Substitutions in a minibinder against a phasin domain-containing protein

The target is a phasin domain-containing protein with this sequence: MENMSKTADKTTDTIENAAFPTFDASKATDQFRAVAEKGVEQSKEAFSKLKTGAETTQKALESTFETAKTAGNELSLKTIAALRANAEADFSHLEALVGAKSMSEVVELQTVFLRKRVEMTVEQAKDIQAVITKAAEEVSKPVKEAFEKVFKELKVA

The starting minibinder was: MRYSREEELEIFLEAMIILAENGDLMIAGFFLMLFKKFMGDSPEEREYYEIQKSLYEEAKRAQ

Every structure and binding outcome described here was predicted by computer, not measured.

The first mutant, F12L, came out far ahead of the starting design in the prediction. In the binder's first helix, F12 had rested against a hydrophobic patch formed by the target's M103, V106 and V107. Leucine kept those contacts and also reached target Q110. Nearby, binder E8 moved from target M103 to V107 and lost a hydrogen bond to the backbone of target S104, while binder F38 picked up target A100. Leucine is still hydrophobic but is smaller and more flexible than phenylalanine, so it probably let the helix settle more comfortably onto the patch. F12L was carried forward.

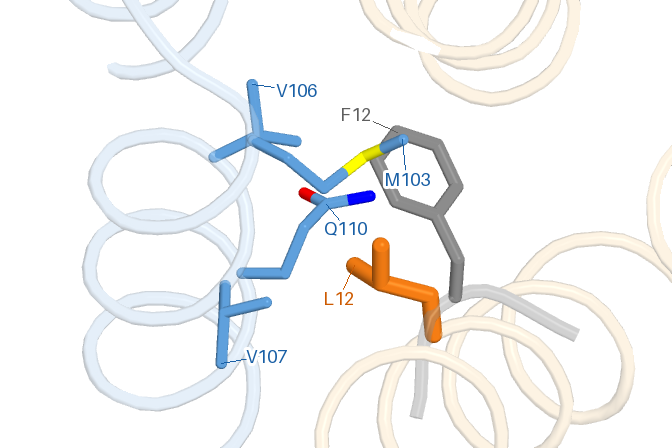
F12L with target M103, V106, V107 and Q110, showing the old side chain in gray, the new one in orange and target residues in blue. Dashes in these pictures mark polar contacts in a single prediction; the text follows the consensus of the predictions, so the two can differ.

Adding F30V/F31Q, in the second helix, gave a mutant that was expected to be a stronger binder than F12L alone. Valine held on to the target's L94 and L97 but no longer reached V98. Binder F31 had lain against target V106 and Q110, whereas glutamine formed a hydrogen bond with Q110. An amide is a natural partner for another amide, and removing bulky rings may also have eased the fit, but neither substitution was tested alone. Both were kept, making F12L/F30V/F31Q the best design so far.

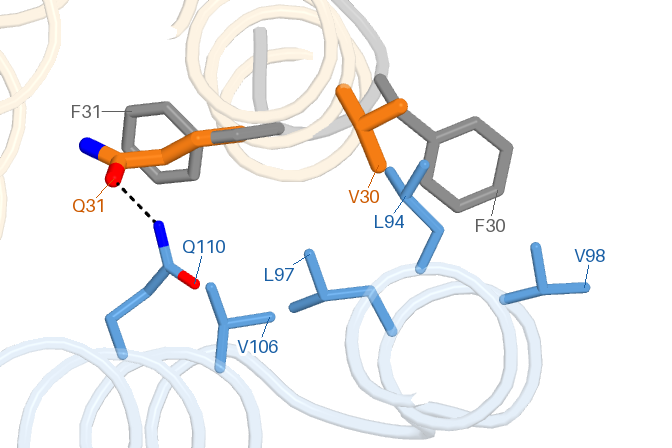
F30V/F31Q with target L94, L97, V98, V106 and Q110.

L34S/F38M, farther along the second helix, ranked about level with that design. Serine only grazed target L97 and V106, which leucine had covered, and binder L12 lost touch with target Q110. Methionine took over the contacts of F38 with the target's A100 to M103 stretch and V106, as a long hydrophobic side chain reasonably might. Close packing at position 34 seemed dispensable in this combination. The pair was not kept.

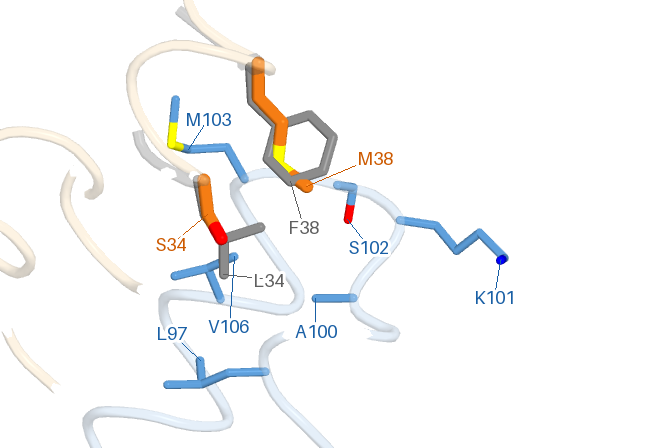
L34S/F38M beside target L97, A100, K101, S102, M103 and V106.

R2K made no real difference to the prediction and was set aside. It exchanged one positive side chain for another in the binder's N-terminal loop, and neither had a lasting contact with the target.

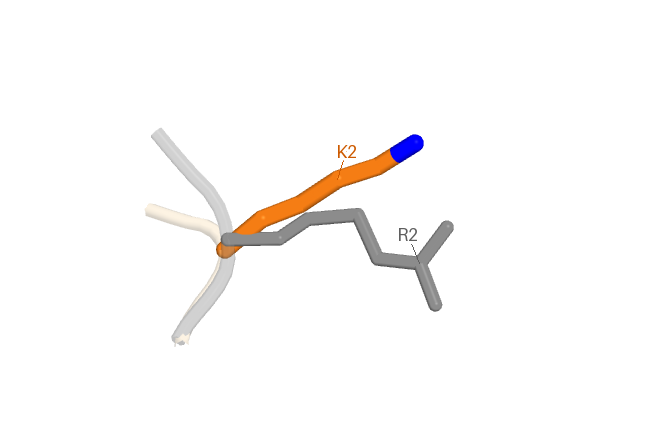
R2K, with no target residue near enough to draw.

Next door, M1S was predicted to be tolerated, without any advantage. Methionine had no stable partner on the target, and serine merely brushed target S104, presumably too lightly to matter. The binder kept M1.

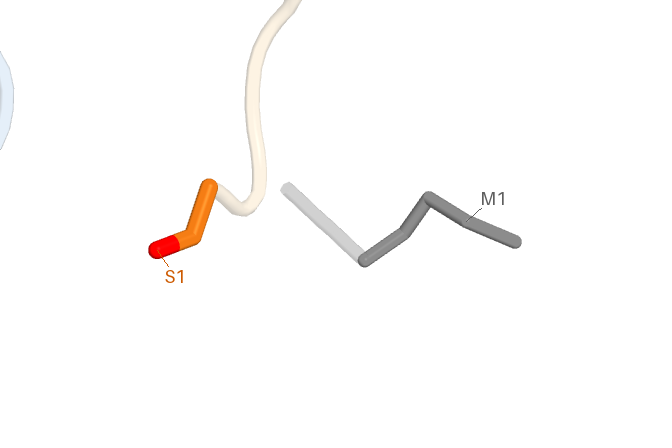
M1S, with the old binder laid onto the new pose and no target residue within drawing range.

The double mutant R5E/E8S, in the first helix, came out neither ahead nor behind. R5 had leaned on target M103, and glutamate there made no steady contact. E8 had hydrogen-bonded to target S104 and lain against S104 and V107, while the short serine only skimmed V107. Elsewhere, binder Q31 gained packing against target Q110, and binder L19 lost its contact with target L114. The hydrogen bond from E8 apparently contributed little, perhaps because water can satisfy such polar groups about as well. Neither substitution was adopted.

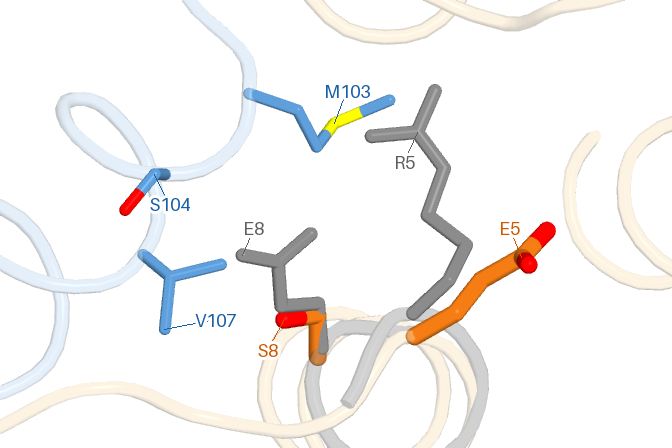
R5E/E8S with target M103, S104 and V107.

A15V also ranked alongside the best design so far. Alanine, in the first helix, had scarcely reached the target's Q110 and L114, and the larger valine made proper contact with both. However, binder L19, a turn along the helix, lost its hold on L114. One contact may simply have replaced another, and A15 stayed.

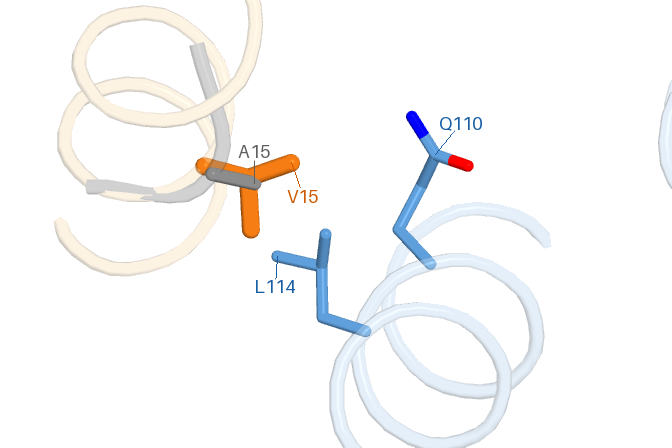
A15V next to target Q110 and L114.

With M1G/A20L, the prediction was essentially unchanged. Neither the binder's N-terminal residue nor position 20 in the first helix engaged the target steadily, before or after, so the extra hydrophobic surface of leucine seemingly had nothing on the target to cover. The pair was dropped.

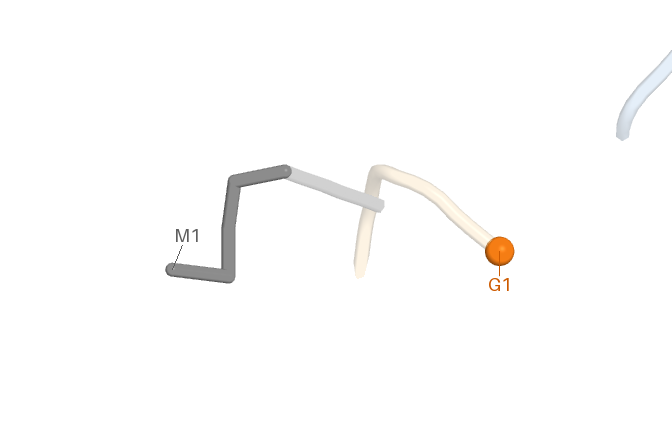
M1G, with the old binder superimposed on the new pose and no target residue close enough to show.

L12R was predicted to be severely damaging. Leucine had been seated among the target's M103, V106, V107 and Q110, but the arginine mutant could not be placed on the target with any confidence, so its contacts could not be read. The likely cause was a long, charged side chain facing a mostly hydrophobic patch, where it would have to shed water without a countercharge in return. Together with F12L, this suggested that the site preferred a nonpolar side chain of moderate size. L12 was retained.

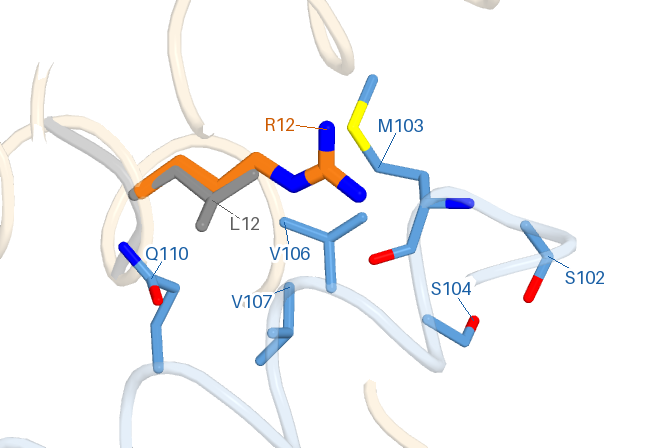
L12R laid onto the earlier design's pose, with target S102, M103, S104, V106, V107 and Q110.

R5K was expected to bind about as well as the best design so far. Lysine preserved the positive charge but not arginine's contact with target M103, and a salt bridge appeared between binder R2 and target E108. Either these changes offset each other or neither counted for much. The substitution was not taken up.

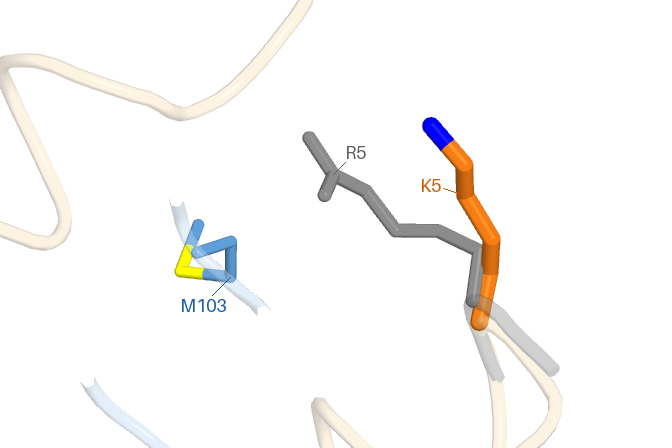
R5K with target M103.

An aromatic residue at the same position, R5F, left the ranking where it was. Phenylalanine can pair well with methionine, but here it formed no lasting contact with M103 or any other target residue, and it was not kept.

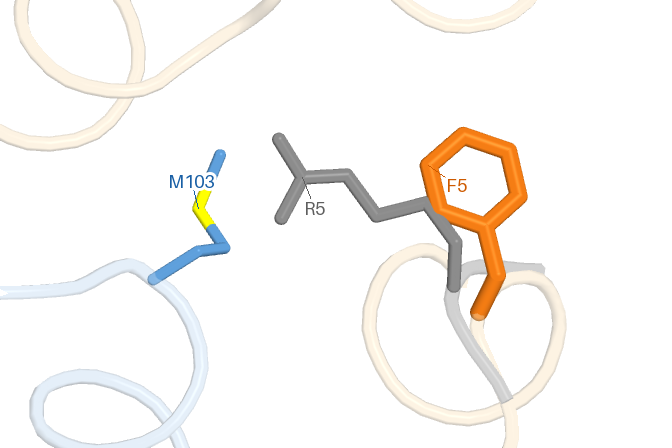
R5F shown beside target M103.

M39S, in the loop after the binder's second helix, was neutral in the prediction. Methionine and serine each made only glancing contact with target M103, so shortening the side chain probably sacrificed very little. M39 remained.

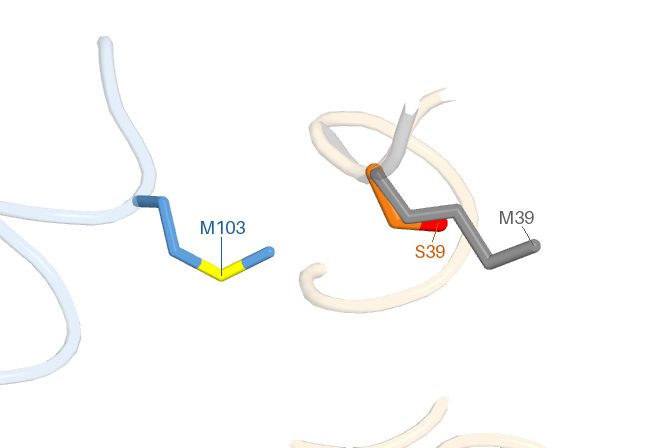
M39S and the target's M103.

Y3L came out even with the best design so far. The tyrosine in the binder's N-terminal loop had rested on target V107, which leucine hardly reached. Since binder E8, I11 and L12 also contacted V107, the ring may have been redundant. The substitution was left out.

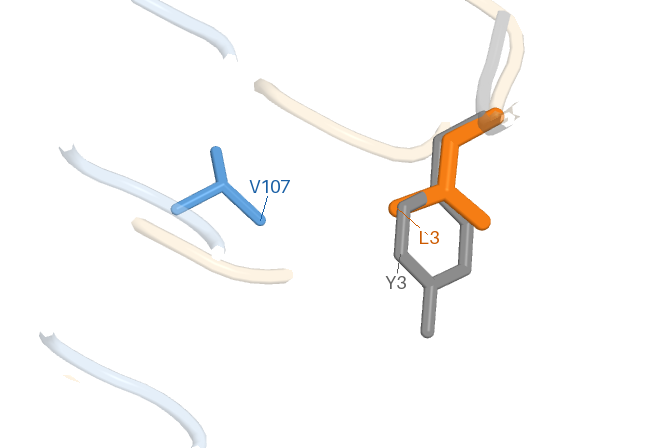
Y3L with target V107.

R5S ranked no higher or lower to speak of, and it was not carried forward. Serine lost the contact with target M103, just as glutamate, lysine and phenylalanine had. With such different side chains tolerated, position 5 appeared to add little to predicted binding, even though arginine touched the target.

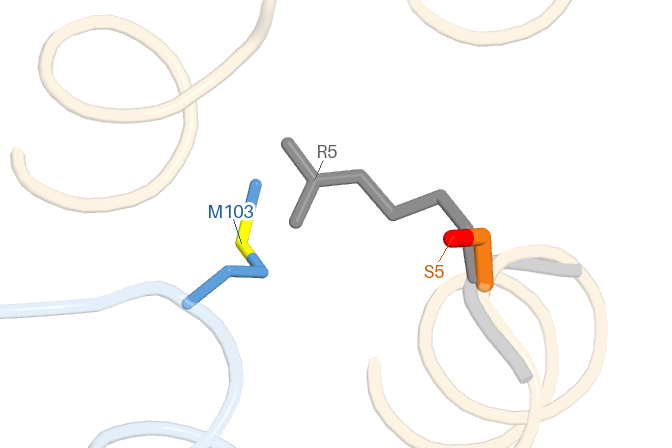
R5S next to target M103.

E8N/I27Y, with a substitution in each of the first two helices, fell far behind in the prediction. Asparagine kept the hydrogen bond to target S104 and the contact with V107, though it no longer packed against S104. Tyrosine met the same target residues as isoleucine, D90, H93, L94 and F113, and added hydrogen bonds to the side chain and backbone of D90. Binder R5 left target M103, and binder D24 no longer sat near the like charge of D90.

Those contacts did not explain the result, and some even looked favorable. Because position 8 had accepted serine earlier, a poor fit of the large tyrosine was the likelier cause, although the effects were not separated. The mutant was rejected.

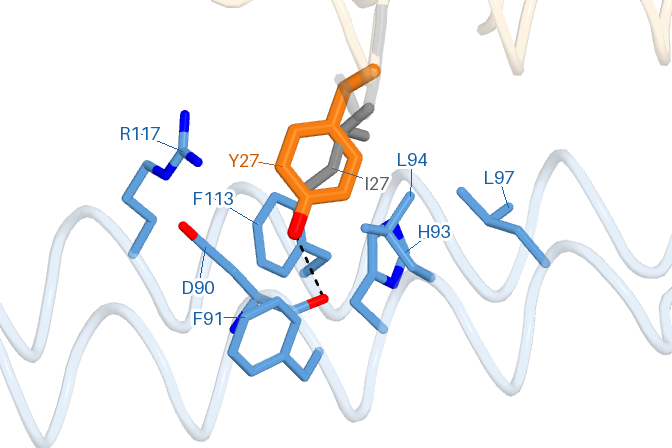
I27Y among target D90, F91, H93, L94, L97, F113 and R117.

E8P/Q31M was expected to be a much weaker binder than the best design so far. Binder E8 and Q31 had hydrogen-bonded to target S104 and Q110, respectively, and the mutant yielded no reliable bound arrangement to compare with them. Proline lacks a backbone amide hydrogen and could have distorted the first helix, while methionine lacks the side-chain amide that had paired with Q110. Either or both might have been responsible, and neither was kept.

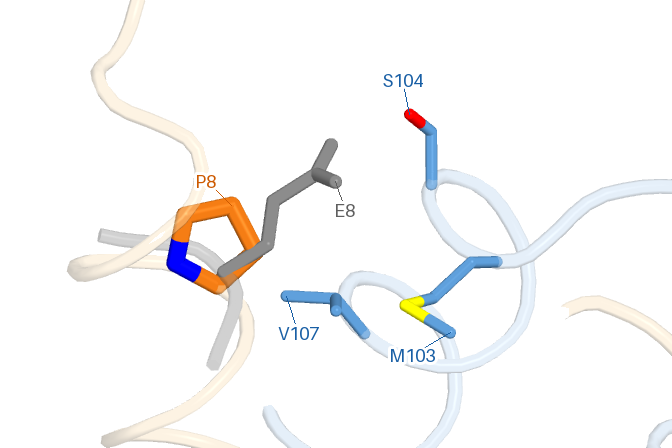
E8P with target M103, S104 and V107.

For D24H/L34Y, the prediction was roughly a tie. D24, in the loop ahead of the binder's second helix, had formed a salt bridge with target R117 while lying close to the negative charge of target D90. Histidine touched both only lightly, so an attraction and a repulsion may have disappeared together. At position 34, tyrosine traded leucine's contacts with target L97 and V106 for V98 and A100, including a hydrogen bond to the V98 backbone. The best design so far stayed as it was.

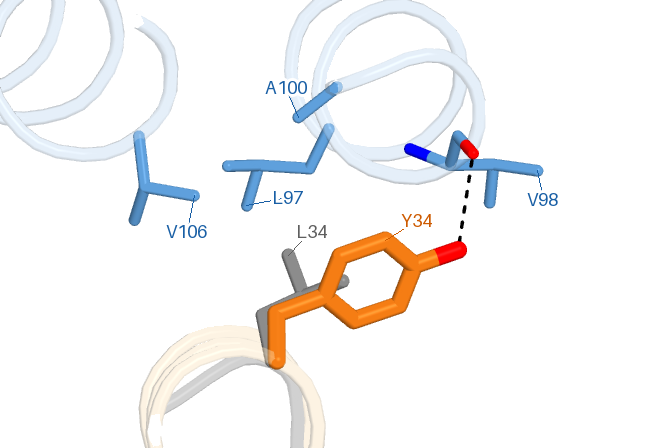
L34Y with target L97, V98, A100 and V106.

F38Q was predicted to be tolerated but brought no gain. Phenylalanine had spread across the target's A100 to S102 loop and the helical M103 and V106. Glutamine packed only against S102 but hydrogen-bonded to the backbone of A100 and M103, while binder L12 lost contact with target Q110. Backbone groups in and beside a loop are often free to pair, so polar bonds plausibly made up for the lost packing. F38 was left in place.

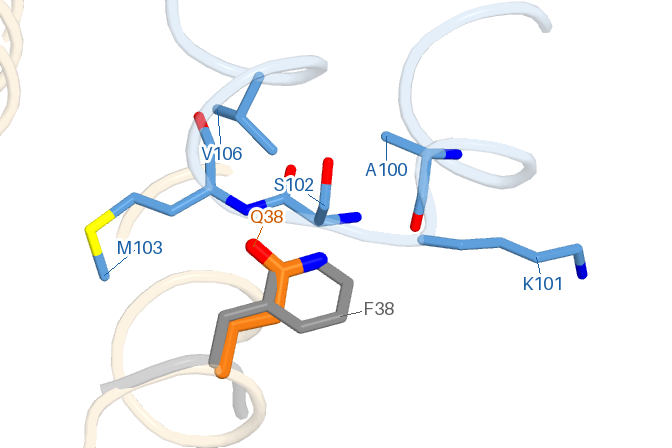
F38Q beside target A100, K101, S102, M103 and V106.

I27M/F35Y, both in the second helix, ranked lower and was discarded. Methionine kept isoleucine's contacts with target D90, H93, L94 and F113, and tyrosine lay against target M103 as phenylalanine had. Binder M26 gained a contact with target D90, and binder V30 lost its contact with target L97. These small shifts did not clearly account for the drop. Flexible methionine may have filled its site less snugly than branched isoleucine, or the new hydroxyl may have been poorly accommodated near M103.

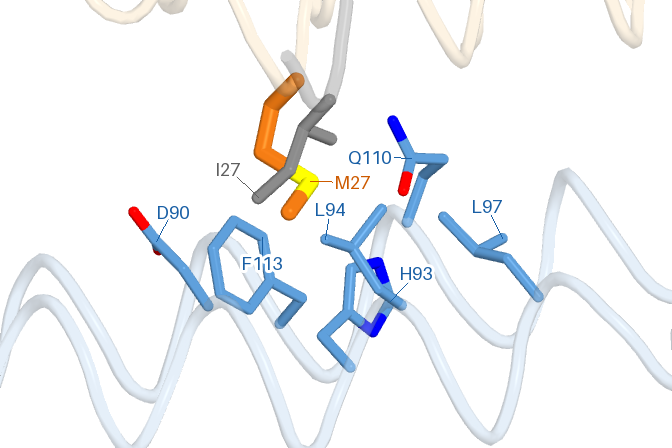
I27M with target D90, H93, L94, L97, Q110 and F113.

The best design overall was F12L/F30V/F31Q, which ranked far higher than the start and had a confidently predicted interface. Its sequence was: MRYSREEELEILLEAMIILAENGDLMIAGVQLMLFKKFMGDSPEEREYYEIQKSLYEEAKRAQ

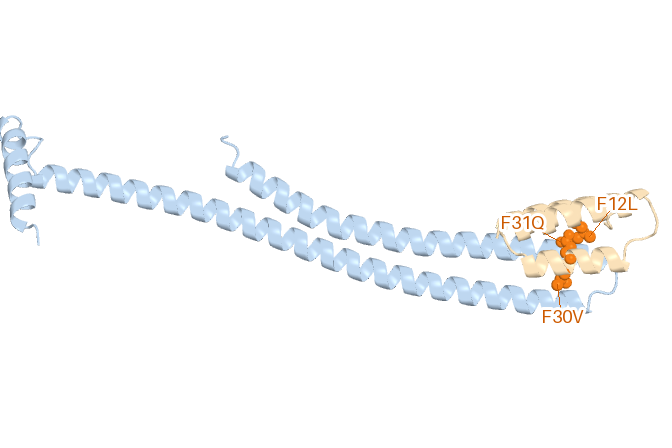
The whole final complex, with the target in pale blue, the binder in pale orange and the side chains changed by F12L/F30V/F31Q as orange spheres.

For this target, the predictions favored two binder helices covering a largely hydrophobic surface that ran from F91 to L114. The clearest preference was at binder position 12, facing target M103, V106, V107 and Q110, where leucine did far better than either an aromatic ring or a charged arginine. In the same helix, binder I11 met target V107, and I18 and L19 met target L114, though these positions were never varied.

In the second helix, the predictions favored isoleucine at position 27, against target D90, H93, L94 and F113. Both mutants that replaced it fell behind, although each carried another substitution. A small hydrophobic valine at 30, over target L94 and L97, together with a glutamine at 31 that hydrogen-bonded to target Q110, was preferred to a pair of phenylalanines. Binder M26 on target F91 and L94, and binder F35 on target M103, extended the hydrophobic face. Positions 34 and 38 were more forgiving and accepted both nonpolar and polar side chains, while the substitutions tried at 1, 2, 3, 5, 15, 20, 24 and 39 made little difference.

The predictions argued against arginine or phenylalanine at binder position 12 and, less certainly, against larger or more flexible residues at 27. Proline or asparagine at 8, methionine at 31 and tyrosine at 35 also deserved caution, having appeared only in pairs that ranked lower. Overall, they favored compact hydrophobic side chains at the center of the interface and a polar partner for target Q110, and extra contacts alone were no guarantee of a higher rank.